User: Which surface does this antibody Fv cover on the PUA domain of glutamate 5-kinase from Laribacter hongkongensis?

Target: AGRLVLDDGAARAVTARHTSLLPIGVIAVEGEFLRGDAVACVNSDGREVARGLANYSSDEARMIMRHPTRDIERLLGYV

Starting Fv: VH: QITLKESGPTLVKPTQTLTLTCTVSGFSVARRSVHWIRQPPGKALEWLGVIFSDGNTHYNAAFMSRLTITKDNSKNQVVLTMNNMDPVDTATYYCARLDDVGSALEYWGQGTLVTVSS VL: DIQMTQSPSSLSASVGDRVTITCKASQDISDFLAWYQQKPGKAPKLLIYDASTRATGVPDRFSGSGYGTDFTFTISSLQPEDIATYFCQQYYPTPWTFGQGTKLEIK

Predicted starting complex, target first:
């Protein structure tokens, strides 16, 4: 399946607080997945820190990663 | 090995509809998006649009009234349709895919020159 | 739409020279900028992405820098095989837009 590589702050936030993962905290998207697929979130060392269902396909995620959520429509053309 | 290849007519008359097919191998269009870009002779590249794995599309507003991108997952093909062609639409047309981890266009087809003239 | 303006539009240099090309975006695009090499009759080849990261297999003599609106592409020691047109691309908001290109020739 796919992996979302998180920056250290996002990785800690997901682990410690169980907060939602925002696109700005994703620094790389690995593998191929579709909306609804299970994806792993990994820290910079490659360790899995969370797992969840993708709200976007892997290529959509690649286009929105490292951007604030408010920019998604400007990036993809839809929400 | 990832490859993309554009095919279709090389000569189109003004007002006619252009249809180009991008045939890919080494990945699936059911799982990866495909972009279309064109380059008029001697000019800058122009991004036309993208079709995502689920079939959603996003078009450059400058072309969206005449542009349709579709795909056939079973044939691993993406199809560009552009209506009402004009001599200014003469260009080399490329299909392309993002790299494996980010949002840069790493894989490009060889391109096909489409000339629009009477 | 974001306009990408390159300078110079053409450049002539000798083998071994340091070559610098600039690209200016009409709006802040953070580091979402790529540099491509295009030889006549060929598709673009990705050299640099995220402003400064070399793509896989790209020689060390190619480098990029910049953030925001002003970006620089450098060839540290020009080689004969580097004759091509070079251009930048922003991939922040759609439509993605490209610079008009810099044609590089050997003296």
């Amino acid at each position: 399946a796919g992996r979302l590589v998180l920056d250290d702050g996002a990785a800690r936030a997901v682990t410690a607080r169980h907060t939602s993962l925002l696109p700005i905290g994703v620094i790389a998207v690995e593998g191929e997945f579709l909306r609804g697929d299970a994806v792993a979130c990994v820290n910079s060392d490659g360790r899995e820190v969370a797992r969840g269902l993708a709200n976007y396909s892997s290529d959509e995620a690649r286009m929105i990663m490292r951007h604030p959520t408010r920019d998604i429509e400007r990036l993809l053309g839809y929400v | 090995q990832i490859t993309l290849k554009e095919s279709g007519p090389t000569l189109v008359k003004p007002t006619q509809t252009l249809t180009l097919t991008c045939t890919v191998s080494g990945f699936s269009v059911a799982r990866r998006s495909v972009h279309w870009i064109r380059q008029p002779p001697g000019k800058a590249l122009e991004w036309l649009g993208v079709i995502f794995s689920d079939g959603n599309t996003h078009y450059n507003a400058a072309f969206m009234s005449r542009l349709t991108i579709t795909k056939d997952n079973s044939k691993n093909q993406v199809v560009l349709t552009m209506n009402n062609m004009d001599p200014v639409d003469t260009a080399t047309y490329y299909c392309a895919r993002l790299d494996d981890v980010g949002s840069a266009l790493e894989y490009w087809g060889q391109g096909t020159l489409v000339t629009v003239s009477s | 739409d974001i306009q990408m303006t390159q300078s110079p539009s053409s450049l002539s240099a000798s083998v071994g020279d340091r070559v610098t090309i600039t690209c200016k975006a009409s709006q802040d695009i953070s580091d979402f900028l790529a540099w491509y090499q295009q030889k006549p009759g060929k598709a673009p080849k990705l050299l640099i992405y995220d402003a400064s990261t070399r793509a896989t297999g790209v020689p060390d003599r190619f480098s990029g820098s910049g953030y925001g609106t002003d970006f620089t592409f450098t060839i540290s020691s020009l080689q004969p095989e580097d004759i091509a047109t070079y251009f930048c691309q922003q991939y922040y908001p759609t439509p993605w837009t490209f610079g008009q290109g810099t044609k590089l020739e050997i003296k």

Model: It covers a charged helical face with some exposed nonpolar side chains, plus neighboring loops and a strand edge. All structures and binding changes here are computed predictions, not experimental observations. Numbering is sequential along each chain; antibody residues are marked VH or VL, and unmarked ones belong to the target.

User: What do VH Leu98Gln and VL Phe32Tyr do together?

Model: The leucine rests against Asp59, the phenylalanine against Arg66 and His67. Predicted binding is about the same, so the starting design remains the parent, the best so far on which each trial builds. The variant's placement is too uncertain to interpret.

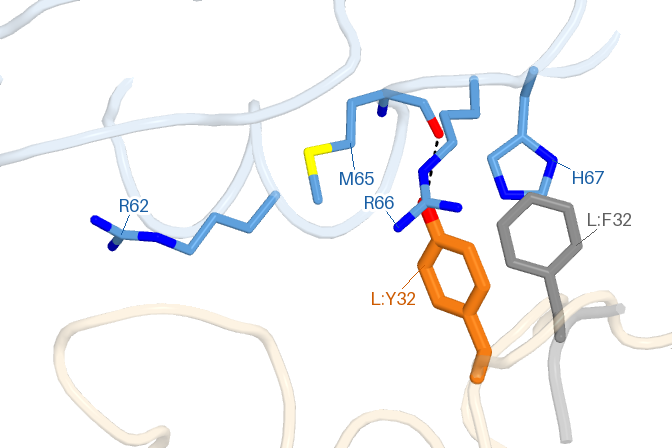
VL Phe32Tyr near Arg66 and His67, with the old side chain gray, the new one orange and target residues blue. In every panel, a dashed line is a polar contact in that particular model; some don't hold up in repeat predictions, and the text doesn't count them.

User: What about VH His58Asn with VH Ser103Pro?

Model: The histidine lies against Leu76 and Gly77, while the serine grazes Arg62 and Met63. This pair is predicted to bind far more tightly and becomes the parent. Asparagine adds a hydrogen bond to the Leu76 backbone, and proline settles against Arg62. Either could account for the gain.

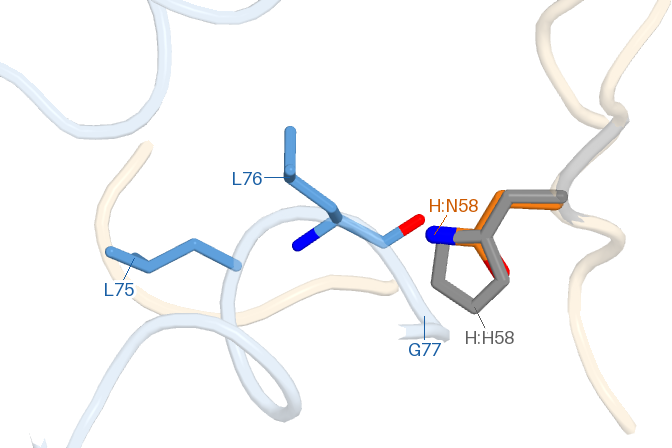
VH His58Asn beside Leu75, Leu76 and Gly77.

User: And VH Arg32His with VH Thr57Phe?

Model: The arginine forms salt bridges with Glu32 and Asp59; the threonine hardly reaches Tyr78. The variant is predicted to bind more weakly. Histidine offers those acids hydrogen bonds instead, and phenylalanine stays marginal. Lost charge pairing may outweigh contacts gained elsewhere.

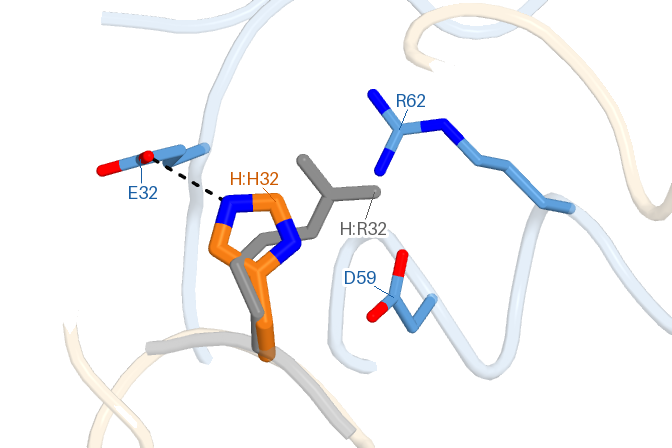
VH Arg32His among Glu32, Asp59 and Arg62.

User: How do VH Phe52Asp and VL Thr94Glu fare?

Model: The phenylalanine contacts Glu60, Met63, Leu76 and Tyr78, and the threonine hydrogen-bonds to the Arg74 backbone. Predicted binding is far weaker. No reliable structure emerges, though replacing a well-surrounded ring with an acid near Glu60 is plausibly costly.

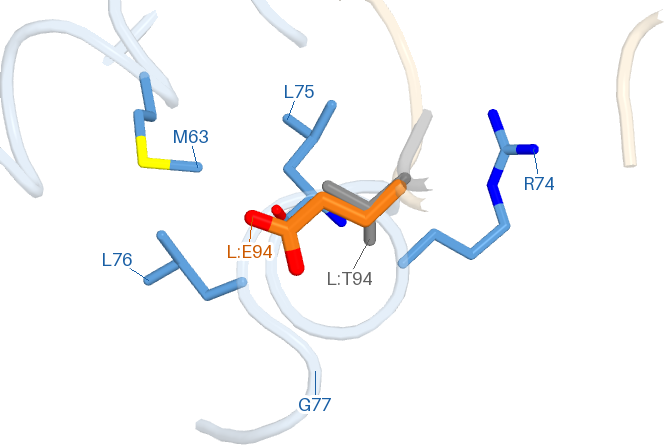
VL Thr94Glu near Arg74, Leu75 and Leu76.

User: What does VH Asp54Ser do?

Model: The aspartate sits near the similarly charged Glu60. With serine, the Fv is predicted to bind slightly more tightly, and the substitution is kept. Serine makes no lasting contact, suggesting simple relief of repulsion.

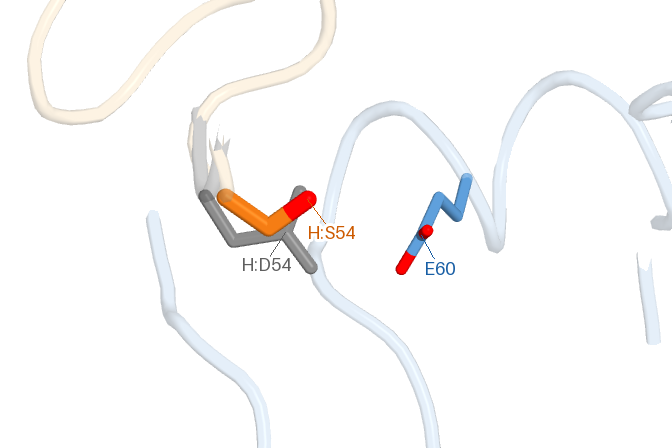
VH Asp54Ser beside Glu60.

User: And VH Leu98Gln alone?

Model: The leucine touches Asp59. Predicted binding hardly changes, so the parent stays. Glutamine bonds to the Asp59 backbone and reaches Met63, but VH Val101 loses its backbone bond to Val29, perhaps cancelling the benefit.

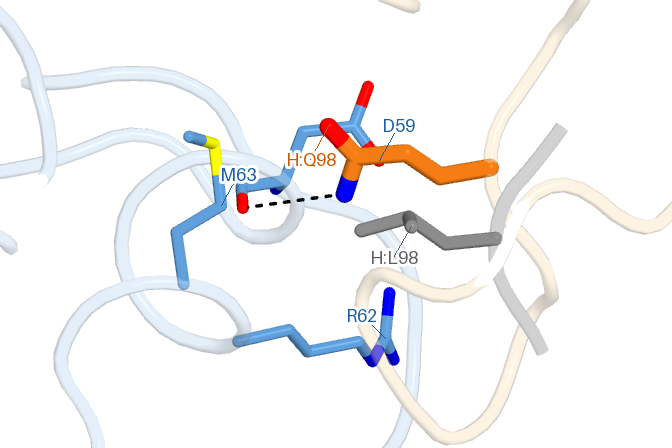
VH Leu98Gln with Asp59, Arg62 and Met63.

User: What happens with VH Ser33Asn, VL Phe32His and VL Tyr92Arg?

Model: The serine hydrogen-bonds to Asp59, and the phenylalanine lies along Arg66 and His67. The tyrosine touches His67 and Leu75 and bonds to Asp71. This combination is predicted to bind more weakly. Asparagine loses the side-chain bond to Asp59, histidine bonds to the Arg66 backbone, and arginine pairs with Asp71 but approaches Arg70. The lost bond or the repulsion could be responsible.

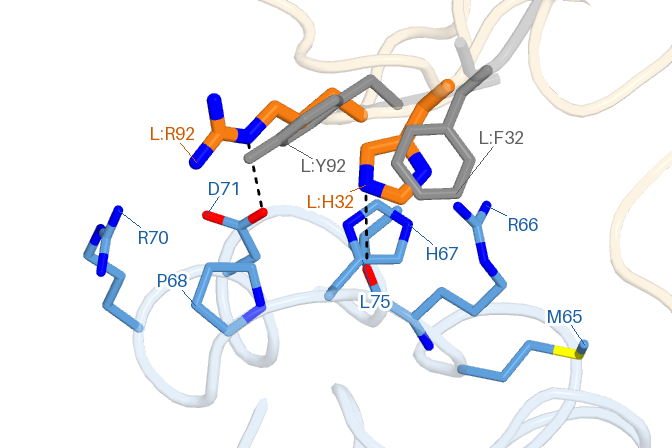
VL Tyr92Arg and VL Phe32His around Arg66, His67, Arg70 and Asp71.

User: What about VL Phe32Tyr by itself?

Model: The parent's ring leans on Arg66 and His67. With a hydroxyl added, the Fv is predicted to bind far more weakly. Tyrosine bonds to Arg66 and the Met65 backbone, but VH Pro103 loses contact with Arg62 and VL Tyr92 its bond to Asp71. Accommodating the hydroxyl may shift the interface. The first trial showed no such penalty, possibly because it had no proline contact to lose.

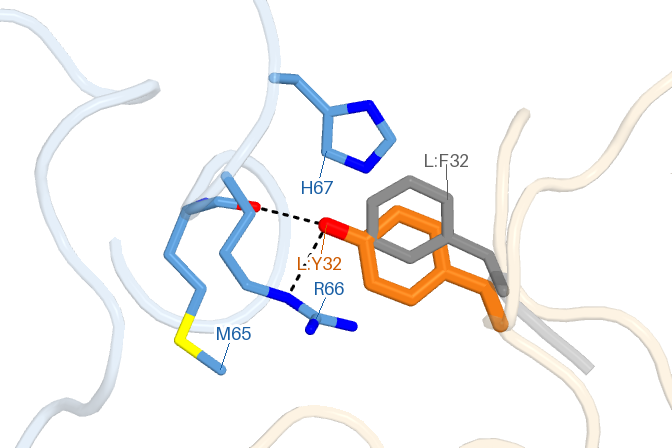
VL Phe32Tyr beside Met65, Arg66 and His67.

User: And VH Leu98Gln with VL Ser30Arg?

Model: The leucine meets Asp59, while the serine has no consistent partner. Binding is predicted to stay level, and neither substitution is kept. Glutamine again reaches Met63 and the Asp59 backbone. Arginine bonds to the Arg66 backbone, but like charges meet and VL Asp50 loses its salt bridge to Arg66, so the effects may balance.

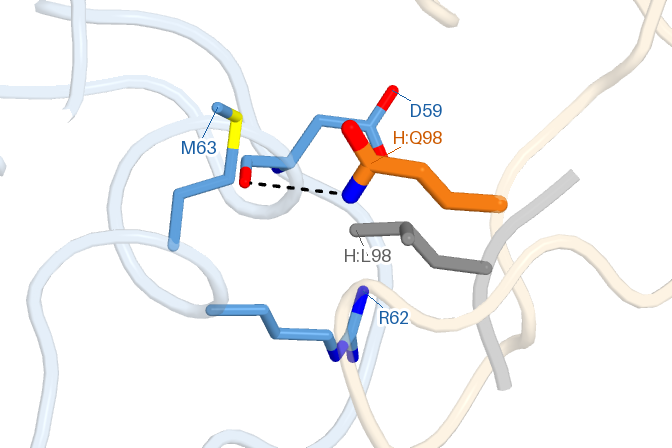
VH Leu98Gln near Asp59, Arg62 and Met63.

User: How about VH Val101Ile, VL Phe32Tyr and VL Thr94Val?

Model: The valine bonds backbone to backbone with Val29, the phenylalanine contacts Arg66 and His67, and the threonine holds the Arg74 backbone. The prediction is much weaker binding. The Val29 and Arg74 bonds disappear, with isoleucine's backbone bonding to Arg62 and the new valine touching Leu75. Tyrosine, already costly alone in this parent, probably contributes.

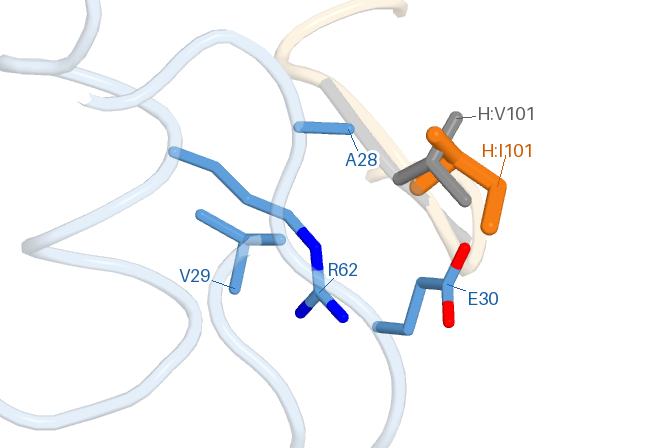
VH Val101Ile with Ala28, Val29, Glu30 and Arg62.

User: What follows from VH Ala30Thr and VH Ser33Lys?

Model: The alanine brushes Leu34, and the serine hydrogen-bonds to Asp59. This variant is predicted to bind far more weakly. Threonine stays peripheral. Lysine contacts Asp59 and Met63, but VH Arg32 loses its Asp59 salt bridge and VH Asn58 its Leu76 bond. The site may suit a small residue better.

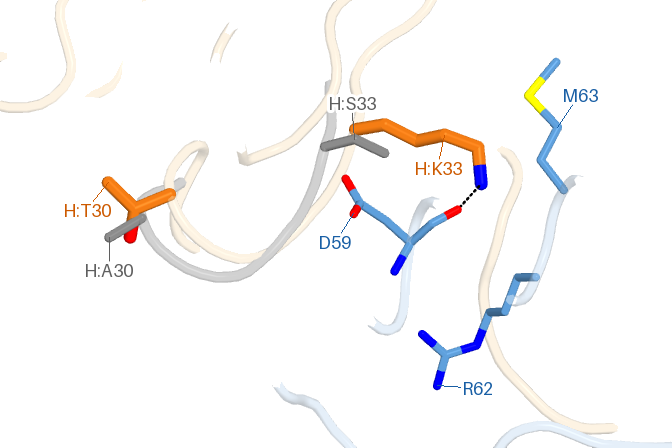
VH Ser33Lys and VH Ala30Thr, shown with Asp59, Arg62 and Met63.

User: And VL Ser30Arg with VL Pro93Leu?

Model: The serine lacks a stable contact, and the proline touches Arg74. Together the substitutions give an Fv predicted to bind more tightly, and both carry forward. Leucine spreads across Asp71, Arg74 and Leu75, while arginine again bonds to the Arg66 backbone. Since arginine brought no evident gain earlier, leucine's broader contact is the likelier cause, though it is untested alone.

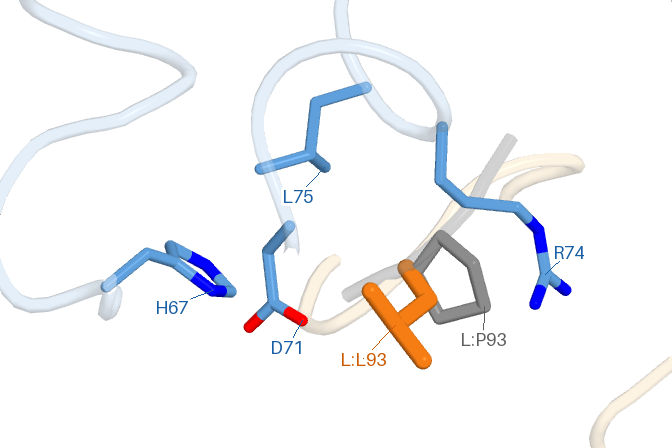
VL Pro93Leu beside Asp71, Arg74 and Leu75.

User: What of VH Arg31Ser, VH Arg32His and VH Phe52Trp?

Model: Both arginines pair with Glu32, the second also with Asp59, and the phenylalanine sits among Glu60, Met63, Leu76 and Tyr78. Predicted binding weakens sharply. Those salt bridges vanish, although histidine bonds to Glu32. Tryptophan bonds to the Leu76 backbone but leaves Tyr78. Lost charge and added bulk could both matter.

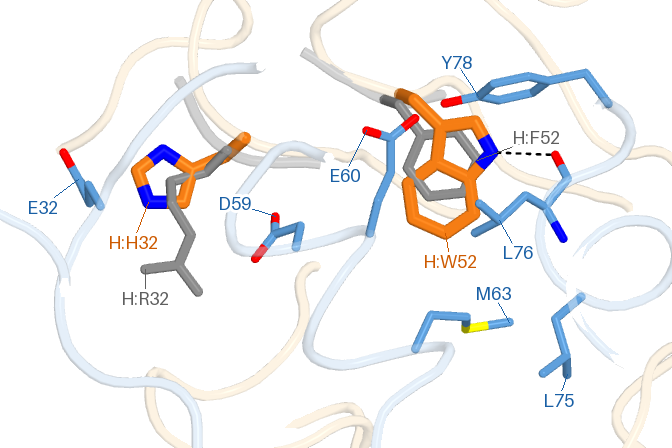
VH Phe52Trp and VH Arg32His with Glu32, Asp59, Met63, Leu76 and Tyr78.

User: How do VH Arg31Asn, VH Leu98His and VH Val101Ile compare?

Model: The arginine pairs with Glu32, the leucine touches Asp59, and the valine bonds to the Val29 backbone. The trio is predicted to bind more tightly and becomes the parent. Asparagine hydrogen-bonds to Glu32, histidine lies against Arg62, and isoleucine reaches Ala28 while keeping the Val29 bond. VH Ser53 also gains bonds to Ser57 and Asp59. Collectively these may outweigh VH Arg32 losing its bridge to Asp59.

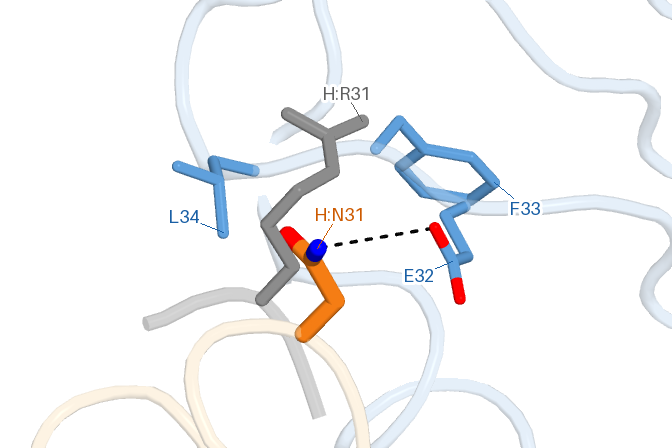
VH Arg31Asn beside Glu32, Phe33 and Leu34.

User: What about the reversals VH Asn31Arg and VL Arg30Ser?

Model: The asparagine bonds to Glu32, and the VL arginine to the Arg66 backbone. With both reverted, the Fv is predicted to bind more weakly. A Glu32 salt bridge returns, but the Arg66 bond goes, as do the contacts of VH Phe52 with Tyr78 and VH Ser53 with Ser57. At least one replaced residue seems useful in this setting.

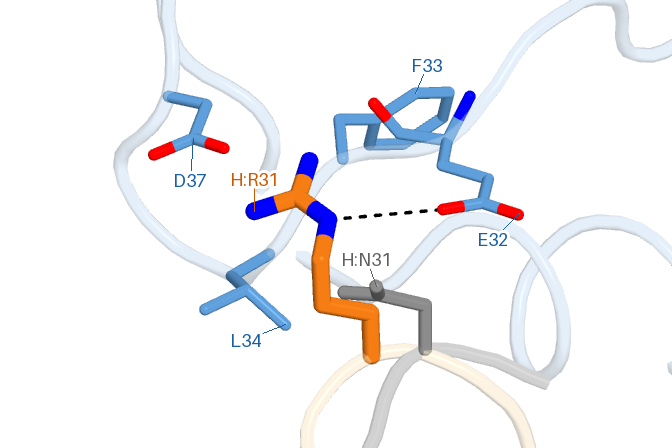
VH Asn31Arg near Glu32, Leu34 and Asp37.

User: And VH Asn58Thr?

Model: The asparagine now bonds to the backbones of Arg74 and Leu75 and touches Leu76 and Gly77. Far weaker binding is predicted. Threonine holds no persistent contact, and VH Phe52 loses Leu76 and Tyr78. As histidine also lacked the backbone bonding, asparagine's amide probably has the reach and geometry this site needs.

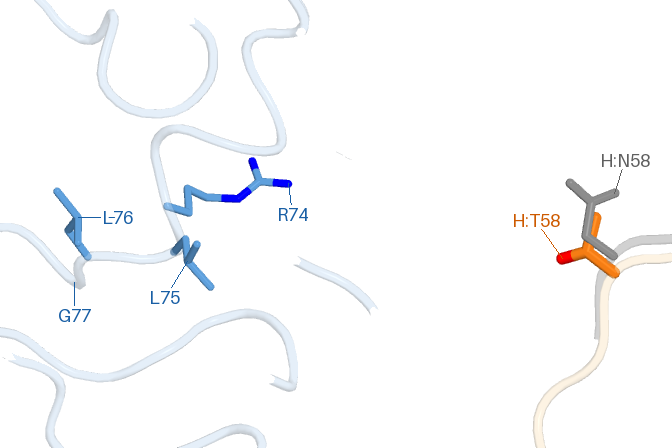
VH Asn58Thr beside Arg74, Leu75, Leu76 and Gly77.

User: What do VH Asn56Leu and VH Asp99Ala do?

Model: The asparagine rests on Tyr78, and the aspartate skims Arg62. The pair is predicted to bind more weakly. The replacements make much the same contacts, which leaves the drop unexplained locally. It may be indirect, as VH His35 loses Met63 and VH Ser53 loses Ser57.

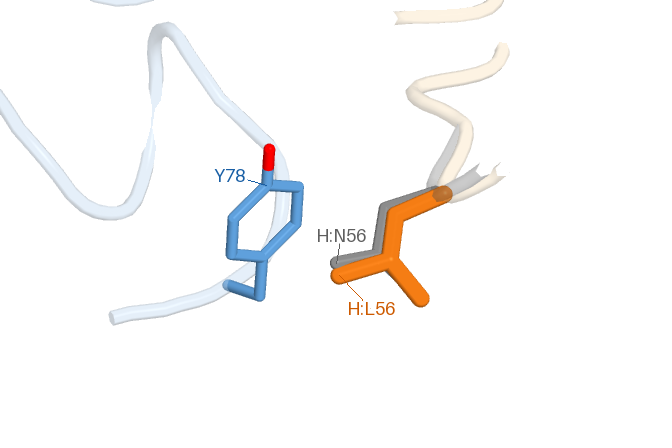
VH Asn56Leu next to Tyr78.

User: And VH Ser53Tyr with VL Trp96Leu?

Model: The serine hydrogen-bonds to Ser57 and Asp59, and the tryptophan presses against Met63. This Fv is predicted to bind far more weakly. Tyrosine trades those bonds for contact with Leu34, Ser57 and Glu60, while leucine falls short of the target. Both the lost bonds and the uncovering of Met63 may contribute.

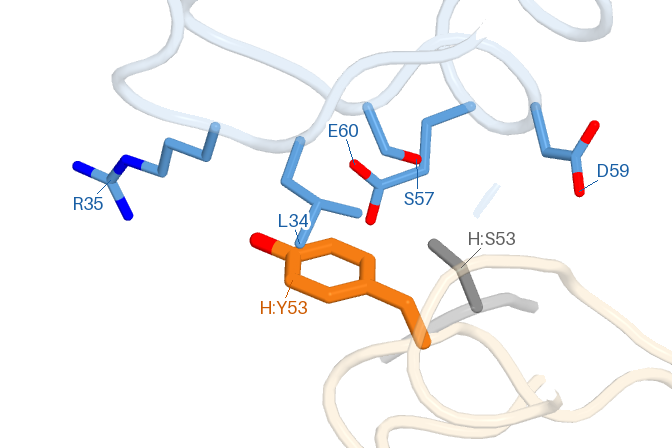
VH Ser53Tyr among Leu34, Ser57, Asp59 and Glu60.

User: Which design ranks highest, and what does this target want from a binder?

Model: The top design is predicted to bind far more tightly than the start. It carries Arg31Asn, Asp54Ser, His58Asn, Leu98His, Val101Ile and Ser103Pro in VH, and Ser30Arg and Pro93Leu in VL.

Final Fv: VH: QITLKESGPTLVKPTQTLTLTCTVSGFSVANRSVHWIRQPPGKALEWLGVIFSSGNTNYNAAFMSRLTITKDNSKNQVVLTMNNMDPVDTATYYCARHDDIGPALEYWGQGTLVTVSS VL: DIQMTQSPSSLSASVGDRVTITCKASQDIRDFLAWYQQKPGKAPKLLIYDASTRATGVPDRFSGSGYGTDFTFTISSLQPEDIATYFCQQYYLTPWTFGQGTKLEIK

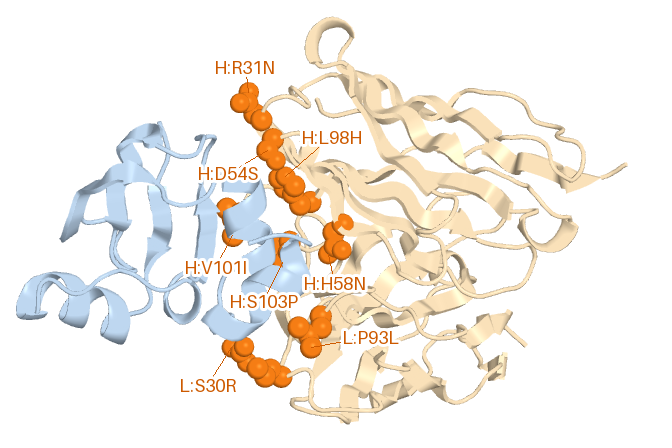
The whole complex, with the target pale blue, the Fv pale orange and side chains that differ from the start as orange spheres.

The predictions most clearly favor asparagine at VH 58 for the target backbone around Leu75, and phenylalanine over tyrosine at VL 32 against Arg66 and His67. They slightly prefer an uncharged residue at VH 54, near Glu60.

With less certainty, because the substitutions come in groups, they favor aromatic VH Phe52 and VL Trp96 around Met63, small hydrogen-bonding serines at VH 33 and 53 by Asp59, positive VH Arg32 for Glu32, and VL Thr94 for the Arg74 backbone. Nonpolar VL Leu93, VH Ile101 and VH Pro103 extend the contact. They argue against acids near Glu60, bulky replacements for those serines, and new hydrogen bonds that come at the expense of established contacts.